Mutating a minibinder against a Streptomyces canus protein

The target is an alcohol dehydrogenase catalytic domain-containing protein from Streptomyces canus.

Target sequence: MSTEHPHTQVWTQDRFGGPEVLVTKERPLPLPGDGEVLLRVRAVGVNASDWLARSGVAPSYGQPPFTLGRDVSGVVAVGAGVSRFRPGNEVFGMIGGGGCAVHVTAPAALTA

Starting binder sequence: MRIKVKVSFGGGPPELLSIVELKDDLSPYETFEVVDKVIKEAEKNLSDEEIKQFIYVVFEFEDD

Modelled complex:
């Protein structure tokens, strides 16, 4: 039995285009840094700027690779070192991207 | 796994548009394809002005 590092799944794109450019990739579970929490994503919001970024018409995420999703809500999975939130808390807010994923790190300053 | 796709028009509350069933994992192609299909279908029946009312799409992830 192999020793497994915890992993998550992300929706990412390596090039601009239609929905076919989005692939699921497995990534190591991200470790929240100082002032961050790890969220298990419950919902992610996208708008015209996101699907225009996917297509490259308005590349607001810059160049691929990137993961869409700047509006997230979810449940805190790891809150070590962050006294404002505990595992199990539900939170939402804006992040810099990466919300189309099973897990994402987010600043602990997120608030409802 | 189910993904509820909701749409908010003109800043209104998100309303359920469709539900996508995912068999094994999160499938971004199928989820975003639903959005693109909805937009393309709307273009057949709605003016550009009406389509501009697509302001916000929410994917809610539900575990089975």
């Amino acid at each position: 039995m192999s020793t497994e590092h915890p992993h998550t799944q992300v929706w990412t794109q390596d090039r601009f285009g239609g929905p076919e450019v989005l692939v699921t990739k497995e990534r190591p579970l991200p470790l929240p840094g100082d002032g961050e929490v790890l969220l298990r994503v419950r919902a992610v919001g996208v708008n015209a700027s996101d699907w225009l970024a996917r297509s490259g018409v308005a590349p607001s995420y810059g160049q691929p690779p990137f993961t869409l999703g700047r509006d997230v809500s979810g449940v805190v999975a790891v809150g070590a070192g962050v006294s404002r939130f505990r595992p199990g808390n539900e939170v939402f807010g804006m992040i810099g991207g990466g919300g189309c994923a099973v897990h994402v790190t987010a600043p602990a300053a997120l608030t409802a | 796994m189910r993904i509820k796709v909701k749409v908010s028009f003109g800043g209104g509350p998100p309303e359920l548009l469709s539900i996508v069933e995912l068999k094994d994992d999160l499938s971004p192609y199928e989820t975003f394809e639903v959005v693109d299909k909805v937009i393309k279908e709307a273009e057949k029946n709605l003016s550009d002005e009406e389509i501009k009312q697509f302001i916000y799409v929410v994917f809610e992830f539900e575990d089975d």

Every structure and binding outcome here is a computational prediction, not a measurement.

The first candidate has lysine in place of the binder's Asp48, in helix 2, and isoleucine in place of Val57, in strand 3. The starting design has no reliable placement, so neither has known contacts. The pair is predicted to stabilize the complex greatly and becomes the baseline. Ile57 pairs backbones with the target's Val46 and rests against its Trp51, while Lys48 finds no steady partner. Isoleucine may help anchor the strand, but the mutations cannot be separated.

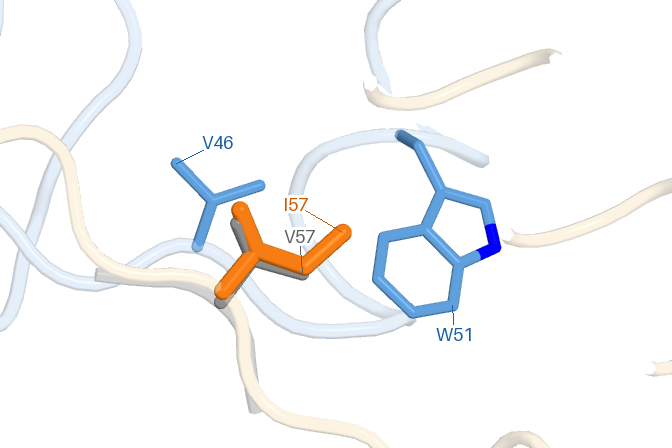
Isoleucine in place of Val57 near target Val46 and Trp51, with old side chains gray, new ones orange and target residues blue. Here and below, any dashes link polar atoms that lie close in one sampled model; some don't hold up in repeat predictions, and the text doesn't count them.

Next come asparagine in place of Asp36, a helix 1 residue touching target Pro19 and salt-bridging Arg54, and alanine in place of Ile51, which grazes target Trp51 from helix 2. Strong destabilization is predicted. Asn36 keeps Pro19 but loses the salt bridge, Ala51 has no steady contact, and the binder's Phe32 and Lys52 lose packing. The missing charge plausibly contributes.

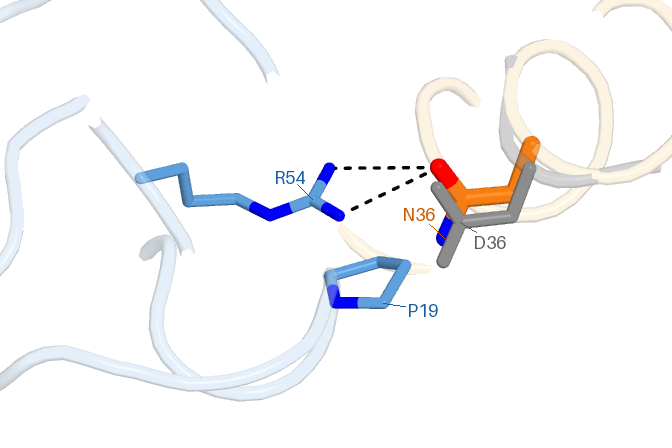
Asparagine in place of Asp36, with target Pro19 and Arg54.

In helix 1, histidine goes in place of Tyr29, which lies against target Pro19 and Glu20, and isoleucine in place of Phe32, which contacts Trp11, Pro19, Leu22 and Leu68. This is predicted to destabilize the complex severely, leaving no reliable placement. That largely hydrophobic surface may need broad aromatic rings.

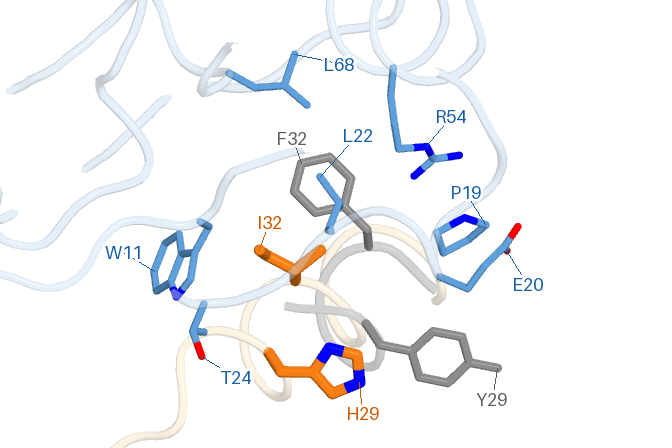
Histidine in place of Tyr29 and isoleucine in place of Phe32, with target Trp11, Pro19, Glu20, Leu22 and Leu68.

Another candidate puts glutamine in place of Met1, which has no steady contact, and leucine in place of Val58, which brushes target Ala43 and Val44 from strand 3. The complex is predicted to be destabilized. Leu58 settles against Ala43, but the binder's Ile55 leaves target Trp51. Valine's branched side chain may suit the strand better.

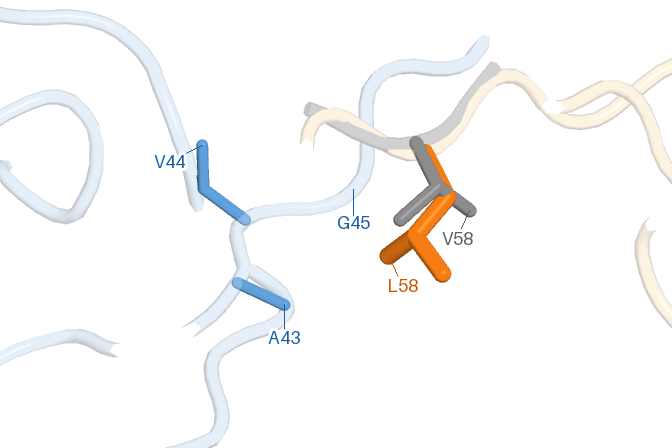
Leucine in place of Val58, with target Ala43, Val44 and Gly45.

Back in helix 1, tryptophan goes in place of Phe32, over target Trp11, Pro19, Leu22 and Leu68, and serine in place of Glu33, which skims Pro19. A large stabilization is predicted, and both carry forward. Trp32 keeps those partners and also reaches target Val46 and Trp51; Ser33 still only skims Pro19. The larger ring probably fills the hydrophobic patch better, though serine may contribute.

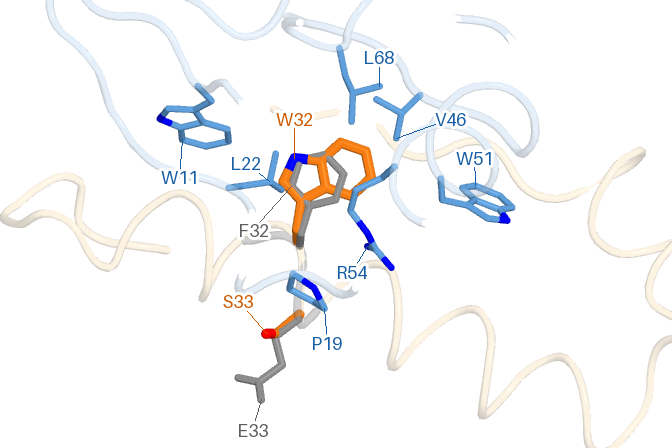
Tryptophan in place of Phe32 and serine in place of Glu33, with target Trp11, Pro19, Leu22, Val46, Trp51 and Leu68.

Leucine in place of Pro28, which meets target Trp11, Leu22 and Val23 from helix 1, comes with leucine in place of Lys52, which meets Ala48 from helix 2. Together they are predicted to destabilize the complex. Both leucines keep those partners, and the binder's Leu22 and Asp25 gain contacts, but Thr31 leaves target Trp11 and Trp32 leaves target Trp51. Without proline, helix 1 may sit differently.

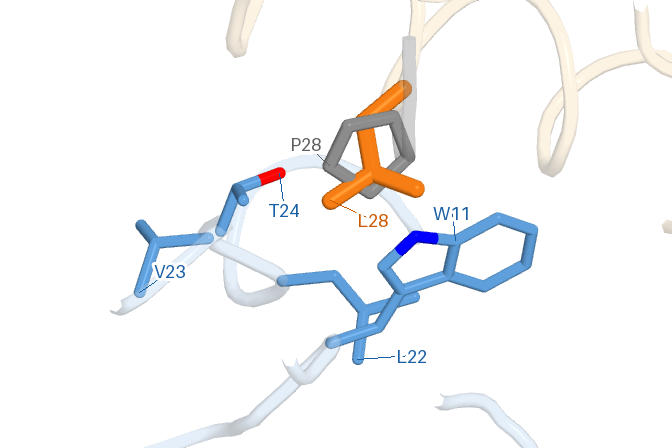
Leucine in place of Pro28, with target Trp11, Leu22, Val23 and Thr24.

The next candidate has asparagine in place of Ile39, which presses on target Trp51 from helix 1, and tyrosine in place of Ile51, which only grazes it. It is predicted to destabilize the complex markedly. Asn39 still touches the ring, but an amide is probably a poor partner for it. Tyr51 makes no steady contact, and the binder's Lys52 and Tyr56 lose their hold on target Ala48 and Asp71, respectively.

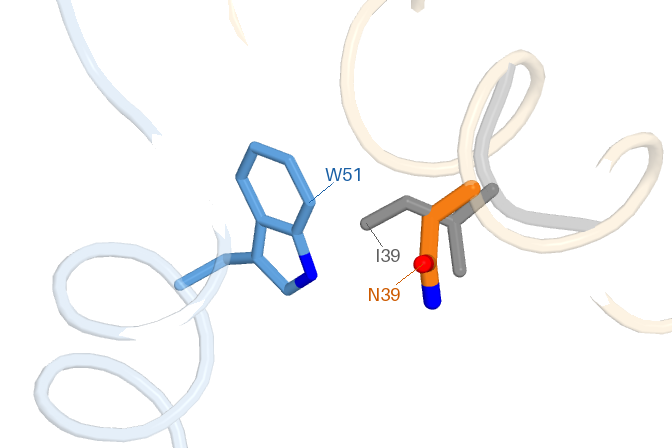
Asparagine in place of Ile39, with target Trp51.

Arginine then goes in place of Tyr56, a strand 3 residue covering target Gly45 and Val46 and hydrogen-bonding to Asp71. Proline goes in place of Asp63, which salt-bridges target Arg40 from the tail. The prediction is a destabilized complex. Arg56 forms a salt bridge with Asp71, which apparently cannot make up for losing both the ring's packing and the link to Arg40.

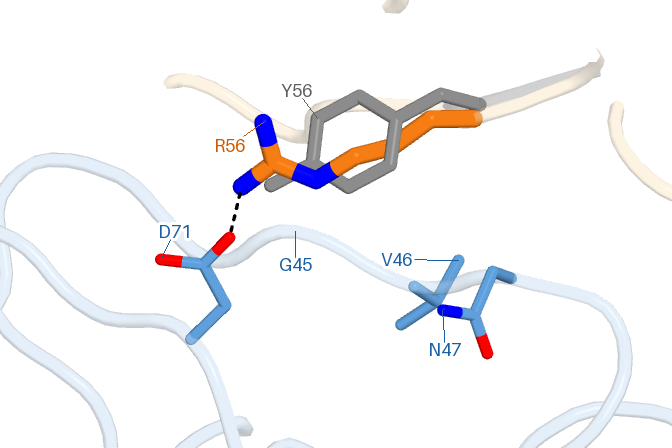
Arginine in place of Tyr56, with target Gly45, Val46 and Asp71.

Aspartate in place of Pro13, a loop residue without steady contacts, is paired with leucine in place of Phe59. From strand 3, Phe59 touches target Trp11, Val44, Val46 and Cys100 and pairs backbones with Val44. These mutations are predicted to stabilize the complex and join the baseline. Leu59 keeps the pairing and both valines but gives up Trp11 and Cys100, and Asp13 has no steady partner. The binder's Ile51 now packs against target Trp51, while Trp32 and Val35 leave it and Tyr56 leaves Val46. The contacts do not readily explain the gain.

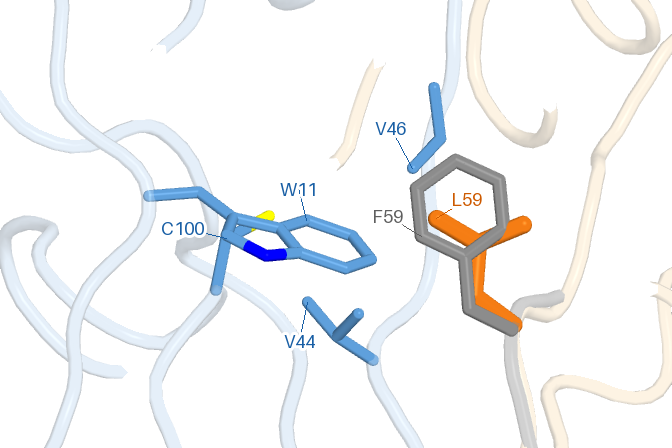
Leucine in place of Phe59, with target Trp11, Val44, Val46 and Cys100.

Also in strand 3, tryptophan goes in place of Ile55, which touches target Trp51, and isoleucine in place of Phe61, which contacts Trp11 and Val44 and pairs backbones with Arg42. The predicted destabilization is large. Trp55 stays on Trp51, and Ile61 keeps the pairing but trades its packing partners for Val41, probably lacking the ring's reach. The binder's Tyr56 also loses target Asp71.

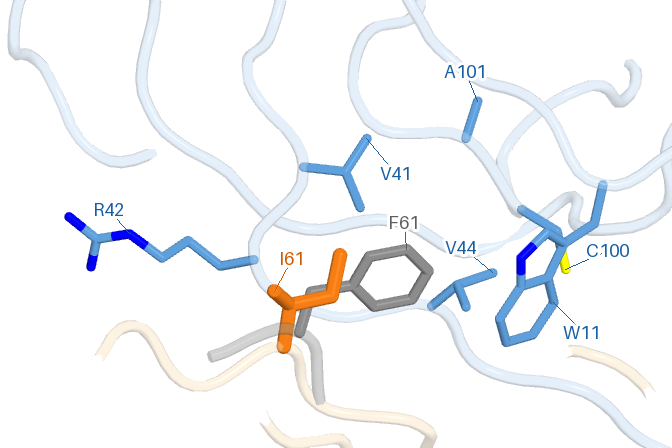
Isoleucine in place of Phe61, with target Trp11, Val41, Arg42 and Val44.

Isoleucine in place of Phe61, the ring against target Trp11 and Val44, now comes with asparagine in place of the terminal Asp64, which has no steady contact. This is predicted to destabilize the complex greatly. Ile61 shifts to Val41 again, and the binder's Asp25 loses its backbone hydrogen bond to target Thr24. With Asn64 also lacking contacts, the missing ring is the likelier cause.

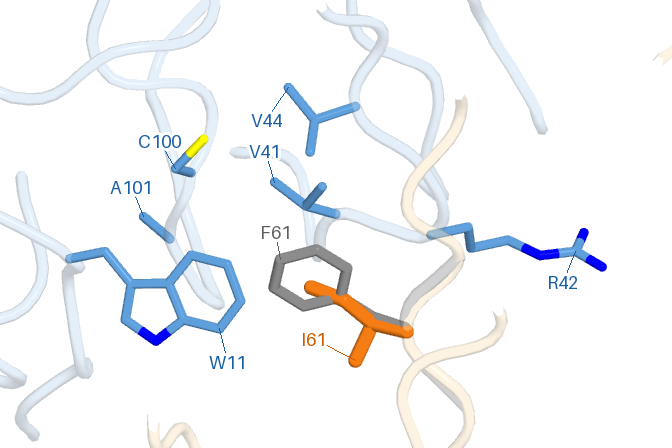
Isoleucine in place of Phe61, beside target Trp11, Val41, Arg42 and Val44.

Valine in place of Ser8, a strand 1 residue without steady contacts, accompanies isoleucine in place of Lys52, on target Ala48. The complex is predicted to be strongly destabilized. Ile52 keeps Ala48 and Val8 gains no partner, so local contacts explain little. Further away, the binder's Asp25, Leu26 and Leu59 lose contacts with target Thr24, Gln9 and Val44, respectively.

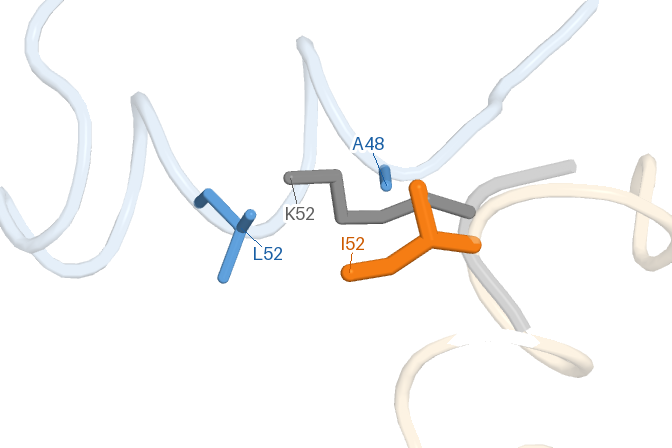
Isoleucine in place of Lys52, with target Ala48 and Leu52.

Phenylalanine in place of Leu59, which lies on target Val44 and Val46, is combined with isoleucine in place of Phe61, on Trp11 and Val44. The swap is predicted to destabilize the complex sharply. Phe59 regains Trp11 and Cys100, but Ile61 moves to Val41, and the binder's Asp25 and Leu26 lose backbone hydrogen bonds. A ring at 59 seems no substitute for one at 61.

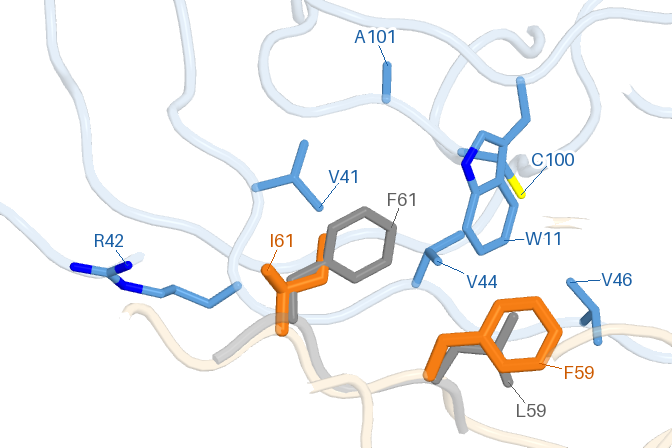
Phenylalanine in place of Leu59 and isoleucine in place of Phe61, with target Trp11, Val41, Val44, Val46 and Cys100.

Next is alanine in place of Thr31, which touches target Trp11 from helix 1, with isoleucine in place of Lys52, against Ala48. Destabilization is predicted. Ala31, presumably too short, loses Trp11, and the binder's Pro28 leaves target Val23. Ile52 keeps Ala48; no hydrophobic replacement here has been part of a gain, though none is tested alone.

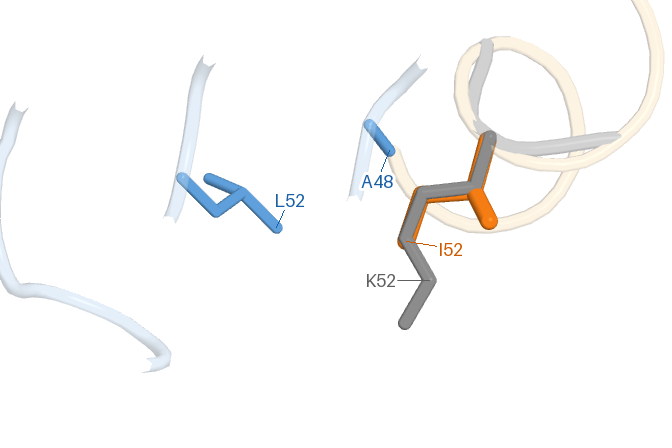
Isoleucine in place of Lys52, beside target Ala48 and Leu52.

Helix 1 then takes phenylalanine in place of Asp36, the partner of target Pro19 and Arg54, and tryptophan in place of Ile39, on target Trp51. They are predicted to destabilize the complex heavily, and no reliable placement remains. Like asparagine, phenylalanine cannot supply the salt bridge, and the added bulk may crowd the helix off the target.

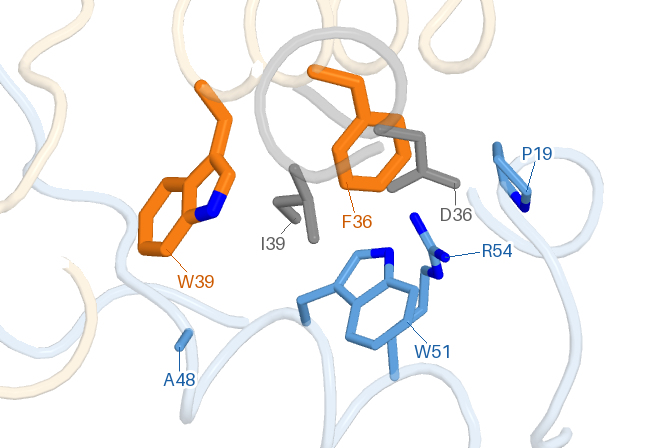
Phenylalanine in place of Asp36 and tryptophan in place of Ile39, with target Pro19, Ala48, Trp51 and Arg54.

Leucine in place of Phe54, a helix 2 residue without steady contacts, comes with proline in place of Asp63, the partner of target Arg40. A large destabilization is predicted. The salt bridge disappears, and the binder's Asp25, Leu26 and Ile55 lose contacts. Both candidates with Pro63 fall behind, suggesting the charge matters, though Phe54 may also support the binder's fold.

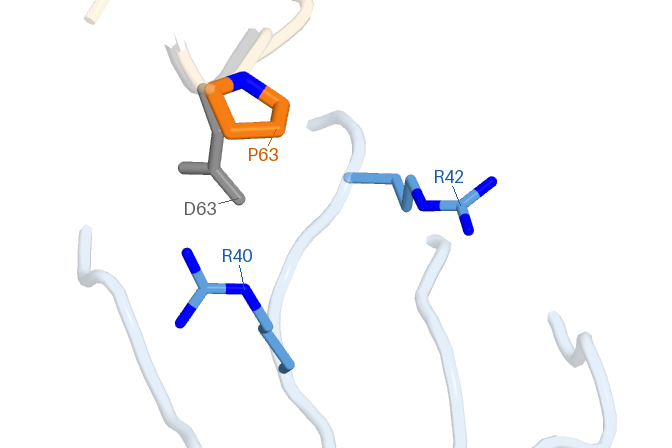
Proline in place of Asp63, with target Arg40 and Arg42.

The best design carries Asp13, Trp32, Ser33, Lys48, Ile57 and Leu59. It has a confidently modelled interface and is predicted to form a far more stable complex than the starting design.

Final binder sequence: MRIKVKVSFGGGDPELLSIVELKDDLSPYETWSVVDKVIKEAEKNLSKEEIKQFIYIVLEFEDD

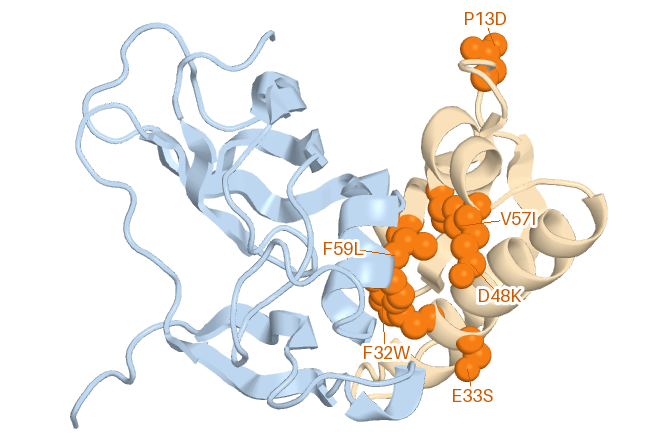
The final complex, with the target pale blue, the binder pale orange and side chains that differ from the start as orange spheres.

For this target, the predictions favor a binder strand that pairs backbones with target Val46, Val44 and Arg42 through Ile57, Leu59 and Phe61. That strand does best with an aromatic ring at 61, reaching target Trp11 and Val44, and tyrosine at 56, hydrogen-bonding to Asp71. In helix 1, they favor tryptophan at 32 in the hydrophobic patch around target Trp11, Pro19 and Leu22, flanked by the binder's Pro28, Tyr29 and Thr31. Binder isoleucines at 39, 51 and 55 suit target Trp51, and aspartates at 36 and 63 complement target Arg54 and Arg40.

The predictions argue against removing those charges, putting isoleucine at 32 or 61, making Lys52 hydrophobic, or placing polar or bulky side chains around target Trp51. Since every candidate carries paired mutations, each preference for a single position remains an inference.